# Shaping a Minibinder for a Simiduia GNAT Family Acetyltransferase

A loop proline is the landmark of this site on the target, a GNAT family acetyltransferase from Simiduia. The starting design, a 94-residue minibinder, gathers side chains from its second and third helices around that ring. All structures and binding effects here are computed, and only experiments could confirm them.

Target sequence: MALFINEPTHFNAFSALNYAWISQFFEVEASDRKALDNPGDIVKAGGHIITQSDGQTVVGCCALLCNGERSFELAKMAVRQSHQGRGLANVLMQAAIGLAREQGALSIDLLTNSRLVPAVTLYRKFGFAELPAGCHPDYARCDLVMRLNLD

Starting binder: GLKDKVKYYLEVGIKLVDEKEMGYQPVVFKLVDLMREENPDLSFEEIKELAKNVSKLLYLAYKAAGVDLFISKVKDKKAREEIIKRLRKFIKEL

Computed backbone of the complex, before any changes:
Amino acid sequence: MALFINEPTHFNAFSALNYAWISQFFEVEASDRKALDNPGDIVKAGGHIITQSDGQTVVGCCALLCNGERSFELAKMAVRQSHQGRGLANVLMQAAIGLAREQGALSIDLLTNSRLVPAVTLYRKFGFAELPAGCHPDYARCDLVMRLNLD
Amino acid sequence: GLKDKVKYYLEVGIKLVDEKEMGYQPVVFKLVDLMREENPDLSFEEIKELAKNVSKLLYLAYKAAGVDLFISKVKDKKAREEIIKRLRKFIKEL
């Protein structure tokens, strides 16, 4: 399997993978449509789209959204259902953290839902801890904000 | 008390909007960092309550200014001036 950063030919797959998992567990929100309908805007704003392929098929992805000076938000992590349970989320997380460090980031934040137990378990494994911050009011599925300090 | 701390962090928020052109979410996260650093005696839940009160007023100011609440920077000077005006009104009314 290979990792790619900001590969434009993967942007449609990035959006499709995220639409699929969000609609499976939640409702797609306005903020999701803004990001997923125009994924290139993430890169234009200083962010990064990370994709993982198995041959010609994109099977996993995530995004680092530029969240200000020296900070990223990790968002839109998805693994194709057929490839779940194989440690691909670990690989994507390691790649996202590594890229954030290379870009000089001091922190990575994420907005998530506490009922996504496997995801929250993964985030804690990599050192993310809860922030005493409220989720964005227009992001209905969010109930948990977490941060990794990169020092 | 709580009202005094809310007023204080709204004043800091005004500076972040004015000097750093910060969008809603970056301001909230920066203020939470400062709340934790400046209030070591407050519990996690007390900081969370303070942050909730401050972020609610920030949300109303940004929304009233017509700013996209998901952007990281507010480059339009008139929008920033409107956010600041509304935050100052909230501070006065608290």

The binder's V32, R36, F44, I47 and K48 surround the proline, target P132. Each variant mutates the incumbent, the best binder so far.

## 1. Y59H

Y59H comes out about level with the starting design in the prediction. On helix 3, tyrosine rests against target P137 and D138 and hydrogen-bonds to D138, whereas histidine keeps only the P137 contact. That hydrogen bond appears dispensable, but the incumbent stays.

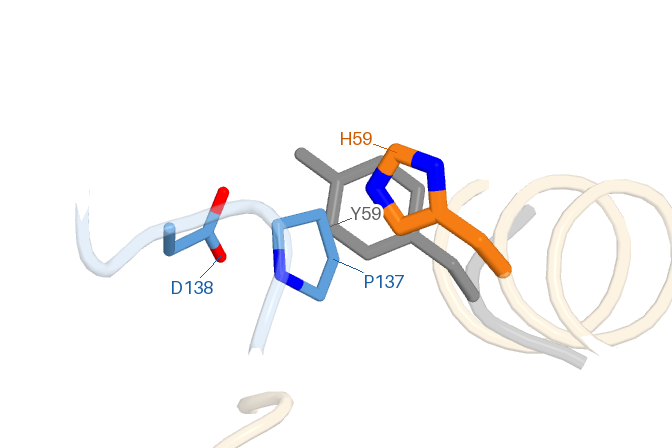
Y59H beside target P137 and D138, with the old side chain gray, the new one orange and target residues blue. In every panel, a dashed line is a polar contact in that particular model; the description keeps to bonds found in a majority of the models.

## 2. L42A/A51H

L42A/A51H comes out ahead in the prediction. Loop position 42 makes no lasting target contact with either side chain. On helix 3, A51 only grazes target P132, while histidine lies against A133 and hydrogen-bonds to the G134 backbone. Its reach and polar ring plausibly help, though neither mutation is tested alone. Both carry forward.

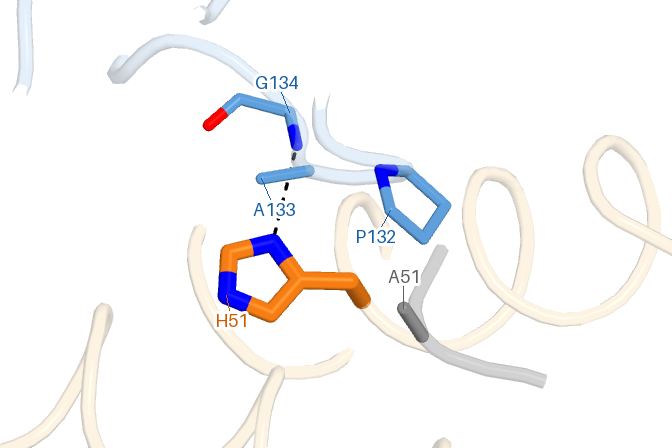
A51H beside target P132, A133 and G134.

## 3. P26Q/F29K/R36A

The prediction puts P26Q/F29K/R36A, all on helix 2, far behind the incumbent. F29 covers target N67, D109, L131 and V145; lysine instead hydrogen-bonds to target S71 and brings positive charge near R147. Glutamine trades proline's packing against target N67 and G68 for a bond to the N67 backbone, and A36 lets go of target P132. Lost nonpolar contact and charge repulsion probably both contribute.

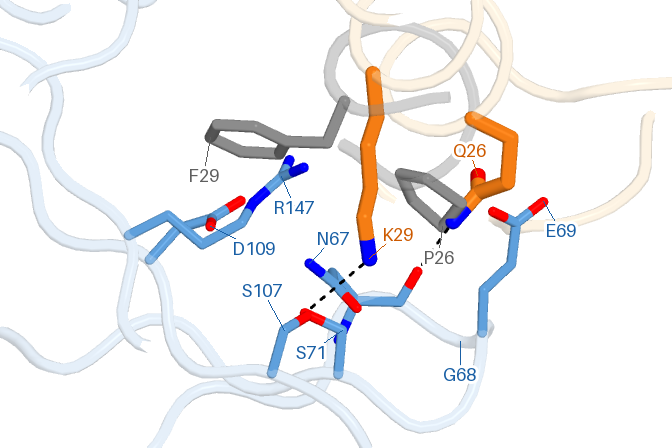
F29K and P26Q near target N67, S71, D109 and R147.

## 4. P26L/F29Y

P26L/F29Y falls behind in the prediction. Leucine merely brushes target N67 and E69, and tyrosine keeps target D109 and L131 but loses N67 and V145. The added hydroxyl may fit poorly, although losing proline could equally be responsible.

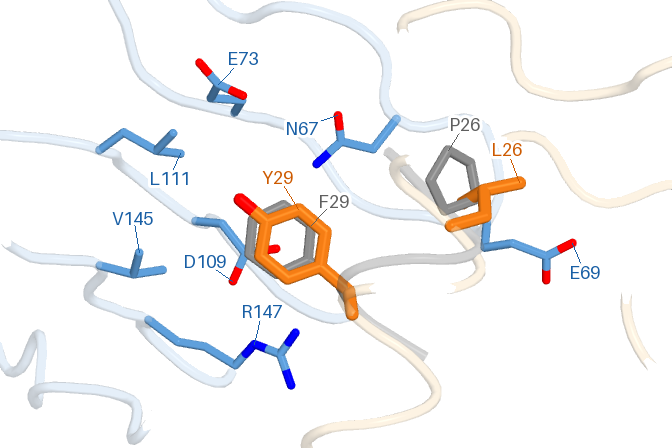
F29Y and P26L near target N67, E69, D109 and V145.

## 5. F44W/H51W

With F44W/H51W, the design comes out far behind in the prediction. In the incumbent, F44 on helix 3 lies across target E130, L131 and P132. The variant cannot be placed reliably, so its contacts are unknown; the bulky indoles may crowd this target loop.

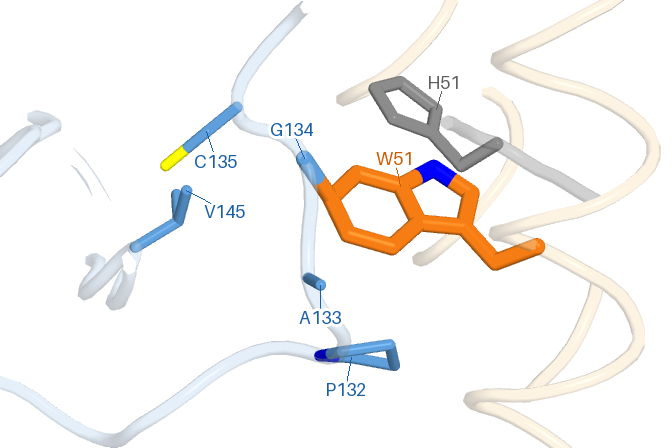
H51W with target P132, A133, G134 and C135.

## 6. V32L/H51L

V32L/H51L lands far behind in the prediction, with no dependable binding geometry. V32, on helix 2, normally meets target P132 and A133. Leucine there may be too long, and leucine at binder position 51 cannot form histidine's side-chain hydrogen bond.

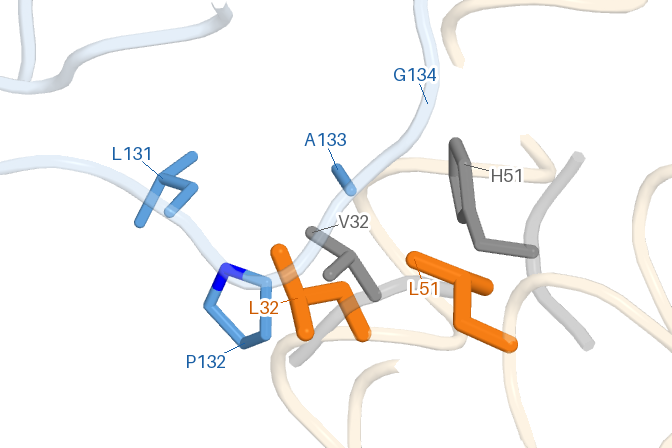
V32L and H51L along target L131 through G134.

## 7. F29I/V32I/H51L

F29I/V32I/H51L also comes out far behind in the prediction, and its placement is uncertain. The mutations remove the aromatic ring facing target V145, enlarge the side chain beside P132 and withdraw the partner of G134. Hydrophobicity alone seems insufficient.

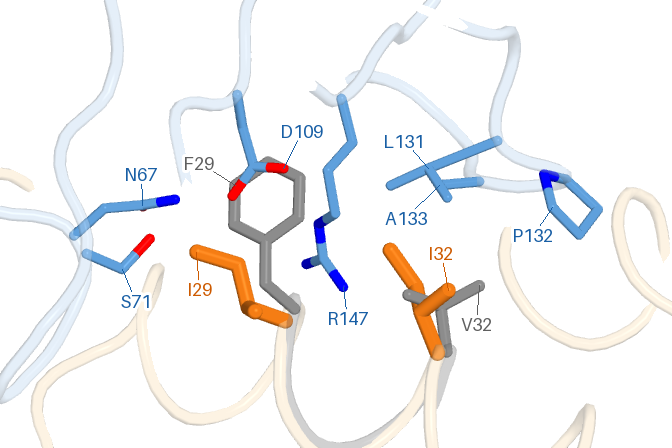
F29I and V32I, overlaid on the incumbent's pose, near target D109, L131, P132 and A133.

## 8. Q25R/R36M/H51A

Q25R/R36M/H51A finishes behind in the prediction. On helix 2, arginine turns glutamine's hydrogen bond with target E73 into a salt bridge, and methionine preserves the contact with target P132. A51 loses the bond to target G134 and only skims P132 and A133. That loss is a plausible cause, but the other mutations may share it.

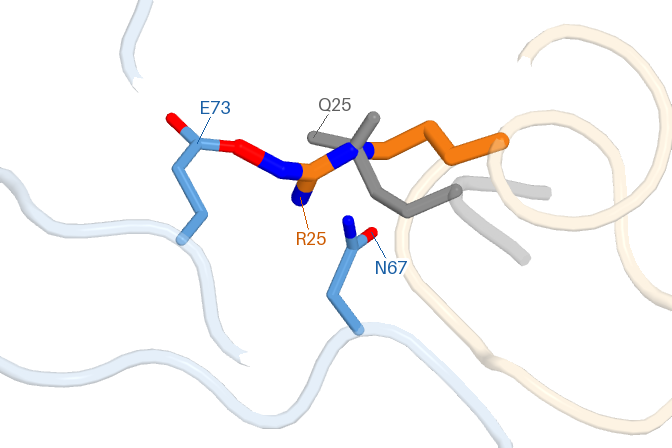
Q25R beside target N67 and E73.

## 9. F29N/I47Y/S72M

The prediction leaves F29N/I47Y/S72M far behind, without a trustworthy complex. Asparagine gives up F29's broad nonpolar face, tyrosine adds bulk where I47 on helix 3 meets target P132, and methionine replaces a loop serine that grazes target G68. Their effects cannot be separated.

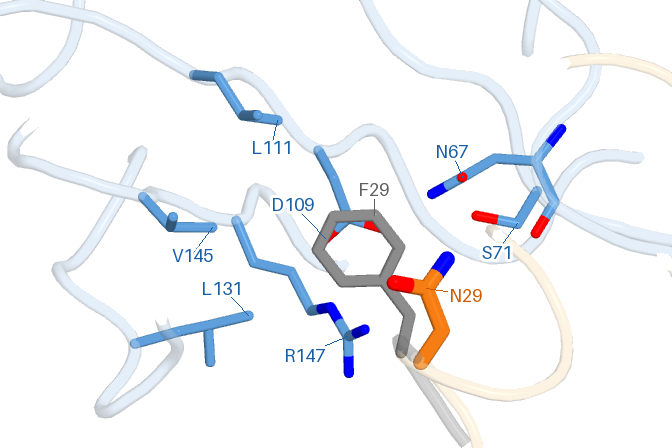
F29N, overlaid on the incumbent's pose, near target D109, L131 and V145.

## 10. K48M/F70L

K48M/F70L comes out behind in the prediction. Methionine on helix 3 keeps lysine's contact with target P132 and adds A133, while loop position 70 loses a faint touch on target C66. These small changes do not explain the result.

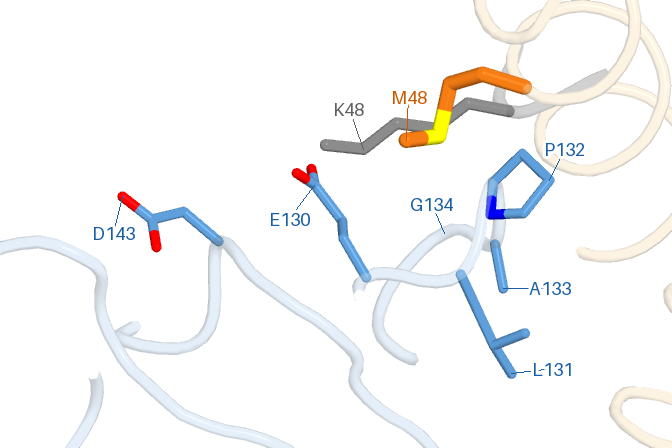
K48M near target E130, P132 and A133.

## 11. F29D

F29D alone drops far behind in the prediction, and no reliable pose emerges. Aspartate would put a small, charged group beside the target's nonpolar L131 and V145 and its acidic D109. Lost packing, the cost of shedding water and repulsion are all likely penalties.

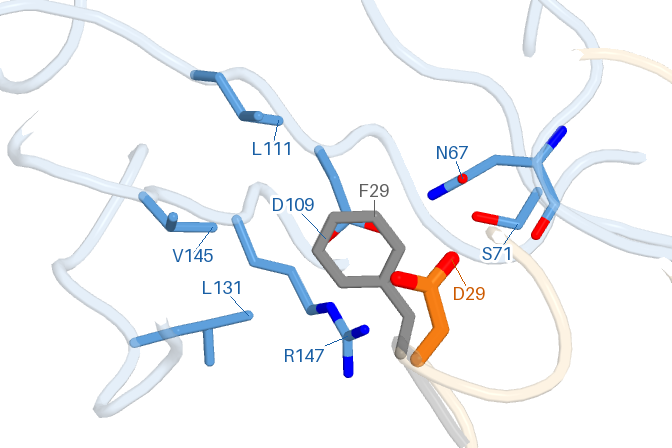
F29D, overlaid on the incumbent's pose, near target D109, L131, V145 and R147.

## 12. P26N/F44R

P26N/F44R ends far behind in the prediction, its binding mode unresolved. Asparagine replaces the rigid proline beside target N67 and G68, and flexible, charged arginine replaces the ring over target L131 and P132. Any attraction to target E130 apparently fails to compensate.

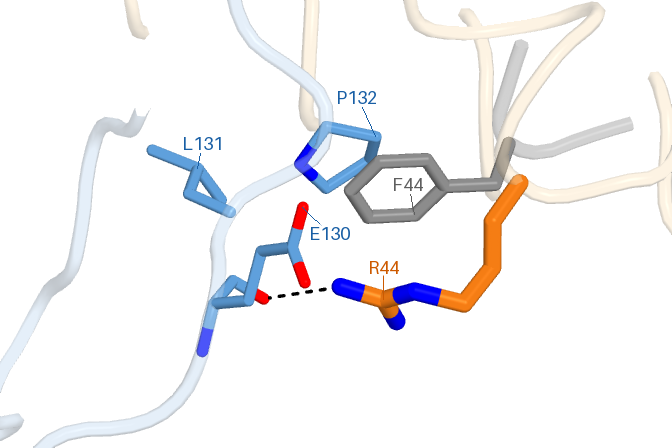
F44R with target E130, L131 and P132.

## 13. P26W/L69P/F70E

P26W/L69P/F70E comes out ahead in the prediction. Where proline meets target N67 and G68, tryptophan spreads over C66, N67, S71, F72 and E73. In the binder's loop, E70 replaces a marginal contact with salt bridges to target K76 and R141, despite the like charge of target D32 nearby. Position 69 has no stable contact before or after.

The binder also shifts: its Y24 moves from target H136 to Y139, and its Q25 leaves target E73 to touch L111 and hydrogen-bond to Y139. Broader packing and charge pairing may both contribute. All three mutations carry forward.

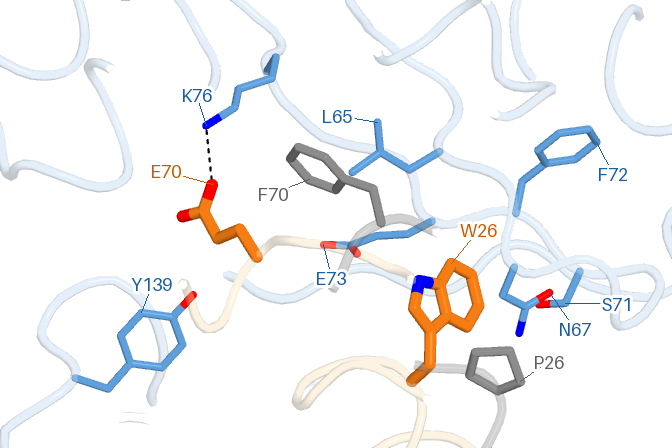
P26W and F70E with target N67, S71, F72, E73, K76 and Y139.

## 14. Q25N

Q25N moves ahead of the new incumbent in the prediction. Asparagine keeps the contact with target L111 and the hydrogen bond to Y139, while adding packing and a hydrogen bond with E73. One methylene shorter, its amide seems better placed to bridge these partners. Binder W26 also gains contact with target E69. This variant becomes the incumbent.

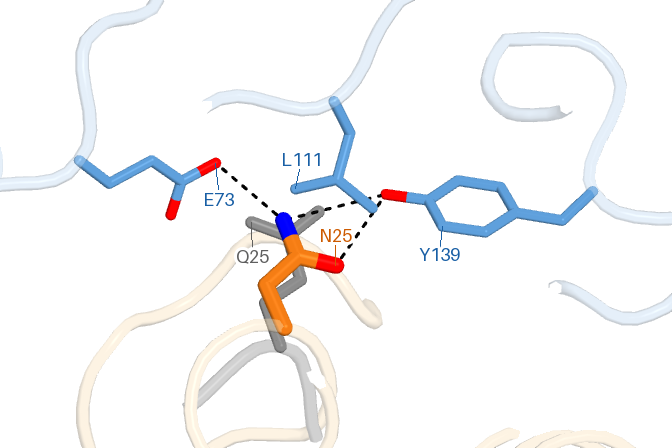
Q25N among target E73, L111 and Y139.

## 15. W26A/H51A/L60K

W26A/H51A/L60K comes out far behind in the prediction. Tryptophan's wide footprint shrinks to a light touch on target N67, A51 loses the bond to target G134, and K60 on helix 3 gives up leucine's contact with target H136. The binder shifts, and its N25 parts from target E73. The combined losses probably explain the drop.

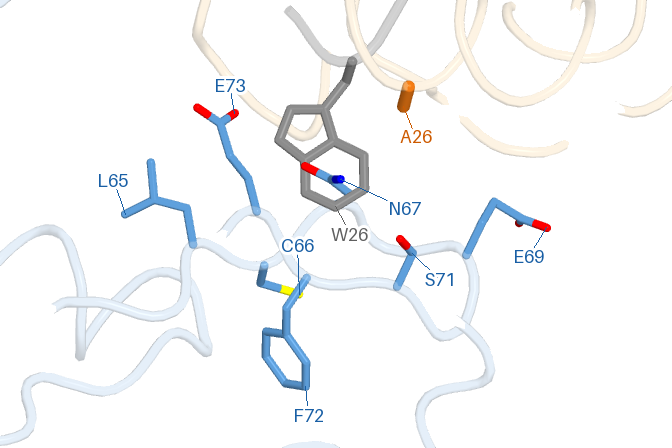
W26A near target C66, N67, S71, F72 and E73.

## 16. H51S

The prediction places H51S behind. Serine, like histidine, touches target A133 and hydrogen-bonds to the G134 backbone. However, binder F29, V32 and K48 lose contact with target L110, L131 and A133, respectively. The bond alone thus seems insufficient, and histidine's ring may help seat the surrounding side chains.

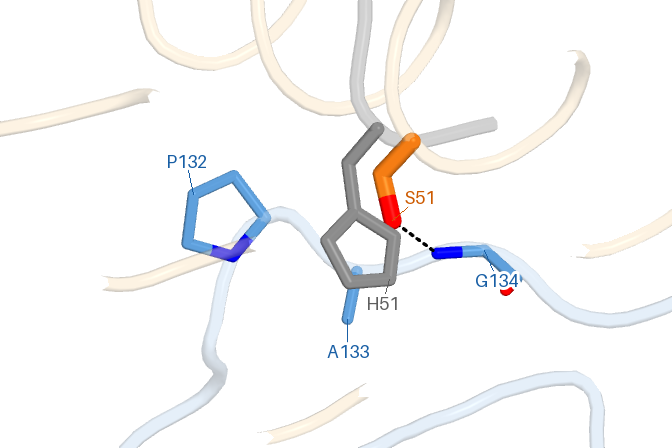
H51S beside target P132, A133 and G134.

## 17. L60S

L60S comes out roughly even in the prediction. Leucine leans on target H136, which serine scarcely reaches, suggesting that this contact contributes little. The incumbent keeps L60.

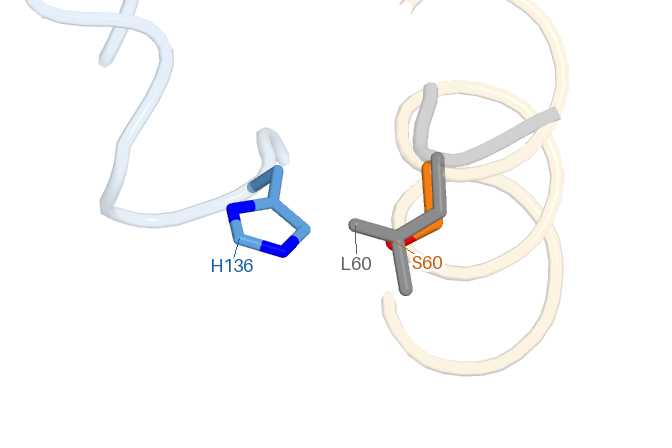
L60S beside target H136.

## The resulting design

The best design is variant 14, which carries Q25N/P26W/L42A/A51H/L69P/F70E. It comes out far ahead of the start in the prediction, with a confidently modelled interface.

Final binder: GLKDKVKYYLEVGIKLVDEKEMGYNWVVFKLVDLMREENPDASFEEIKELHKNVSKLLYLAYKAAGVDPEISKVKDKKAREEIIKRLRKFIKEL

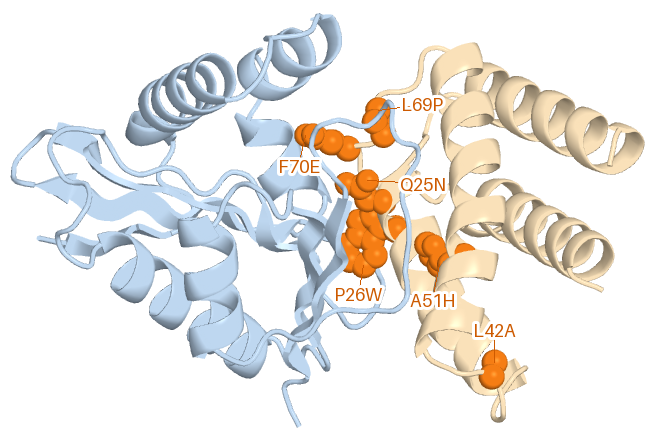
The final complex, with the target pale blue, the binder pale orange and side chains that differ from the start as orange spheres.

## What this target wants

Along the target's P132 loop, the predictions favor histidine at binder position 51, combining a ring with a hydrogen bond to the target G134 backbone. They also favor keeping the binder's nonpolar V32, F44 and I47 around the proline, although these are only changed alongside other positions.

On helix 2, they favor phenylalanine at 29 against target L111 and V145, and a short amide at 25 between target E73 and Y139. A broad tryptophan at 26 and a glutamate at loop position 70, facing target K76 and R141, are favored as a set with binder P69. Binder D33 pairs with target R147 but is never varied, while positions 59 and 60 tolerate histidine and serine, respectively.

The predictions argue most directly against aspartate at binder position 29 and serine at 51. Combined mutations also counsel against other replacements for F29 or H51, and against bulkier side chains around target P132.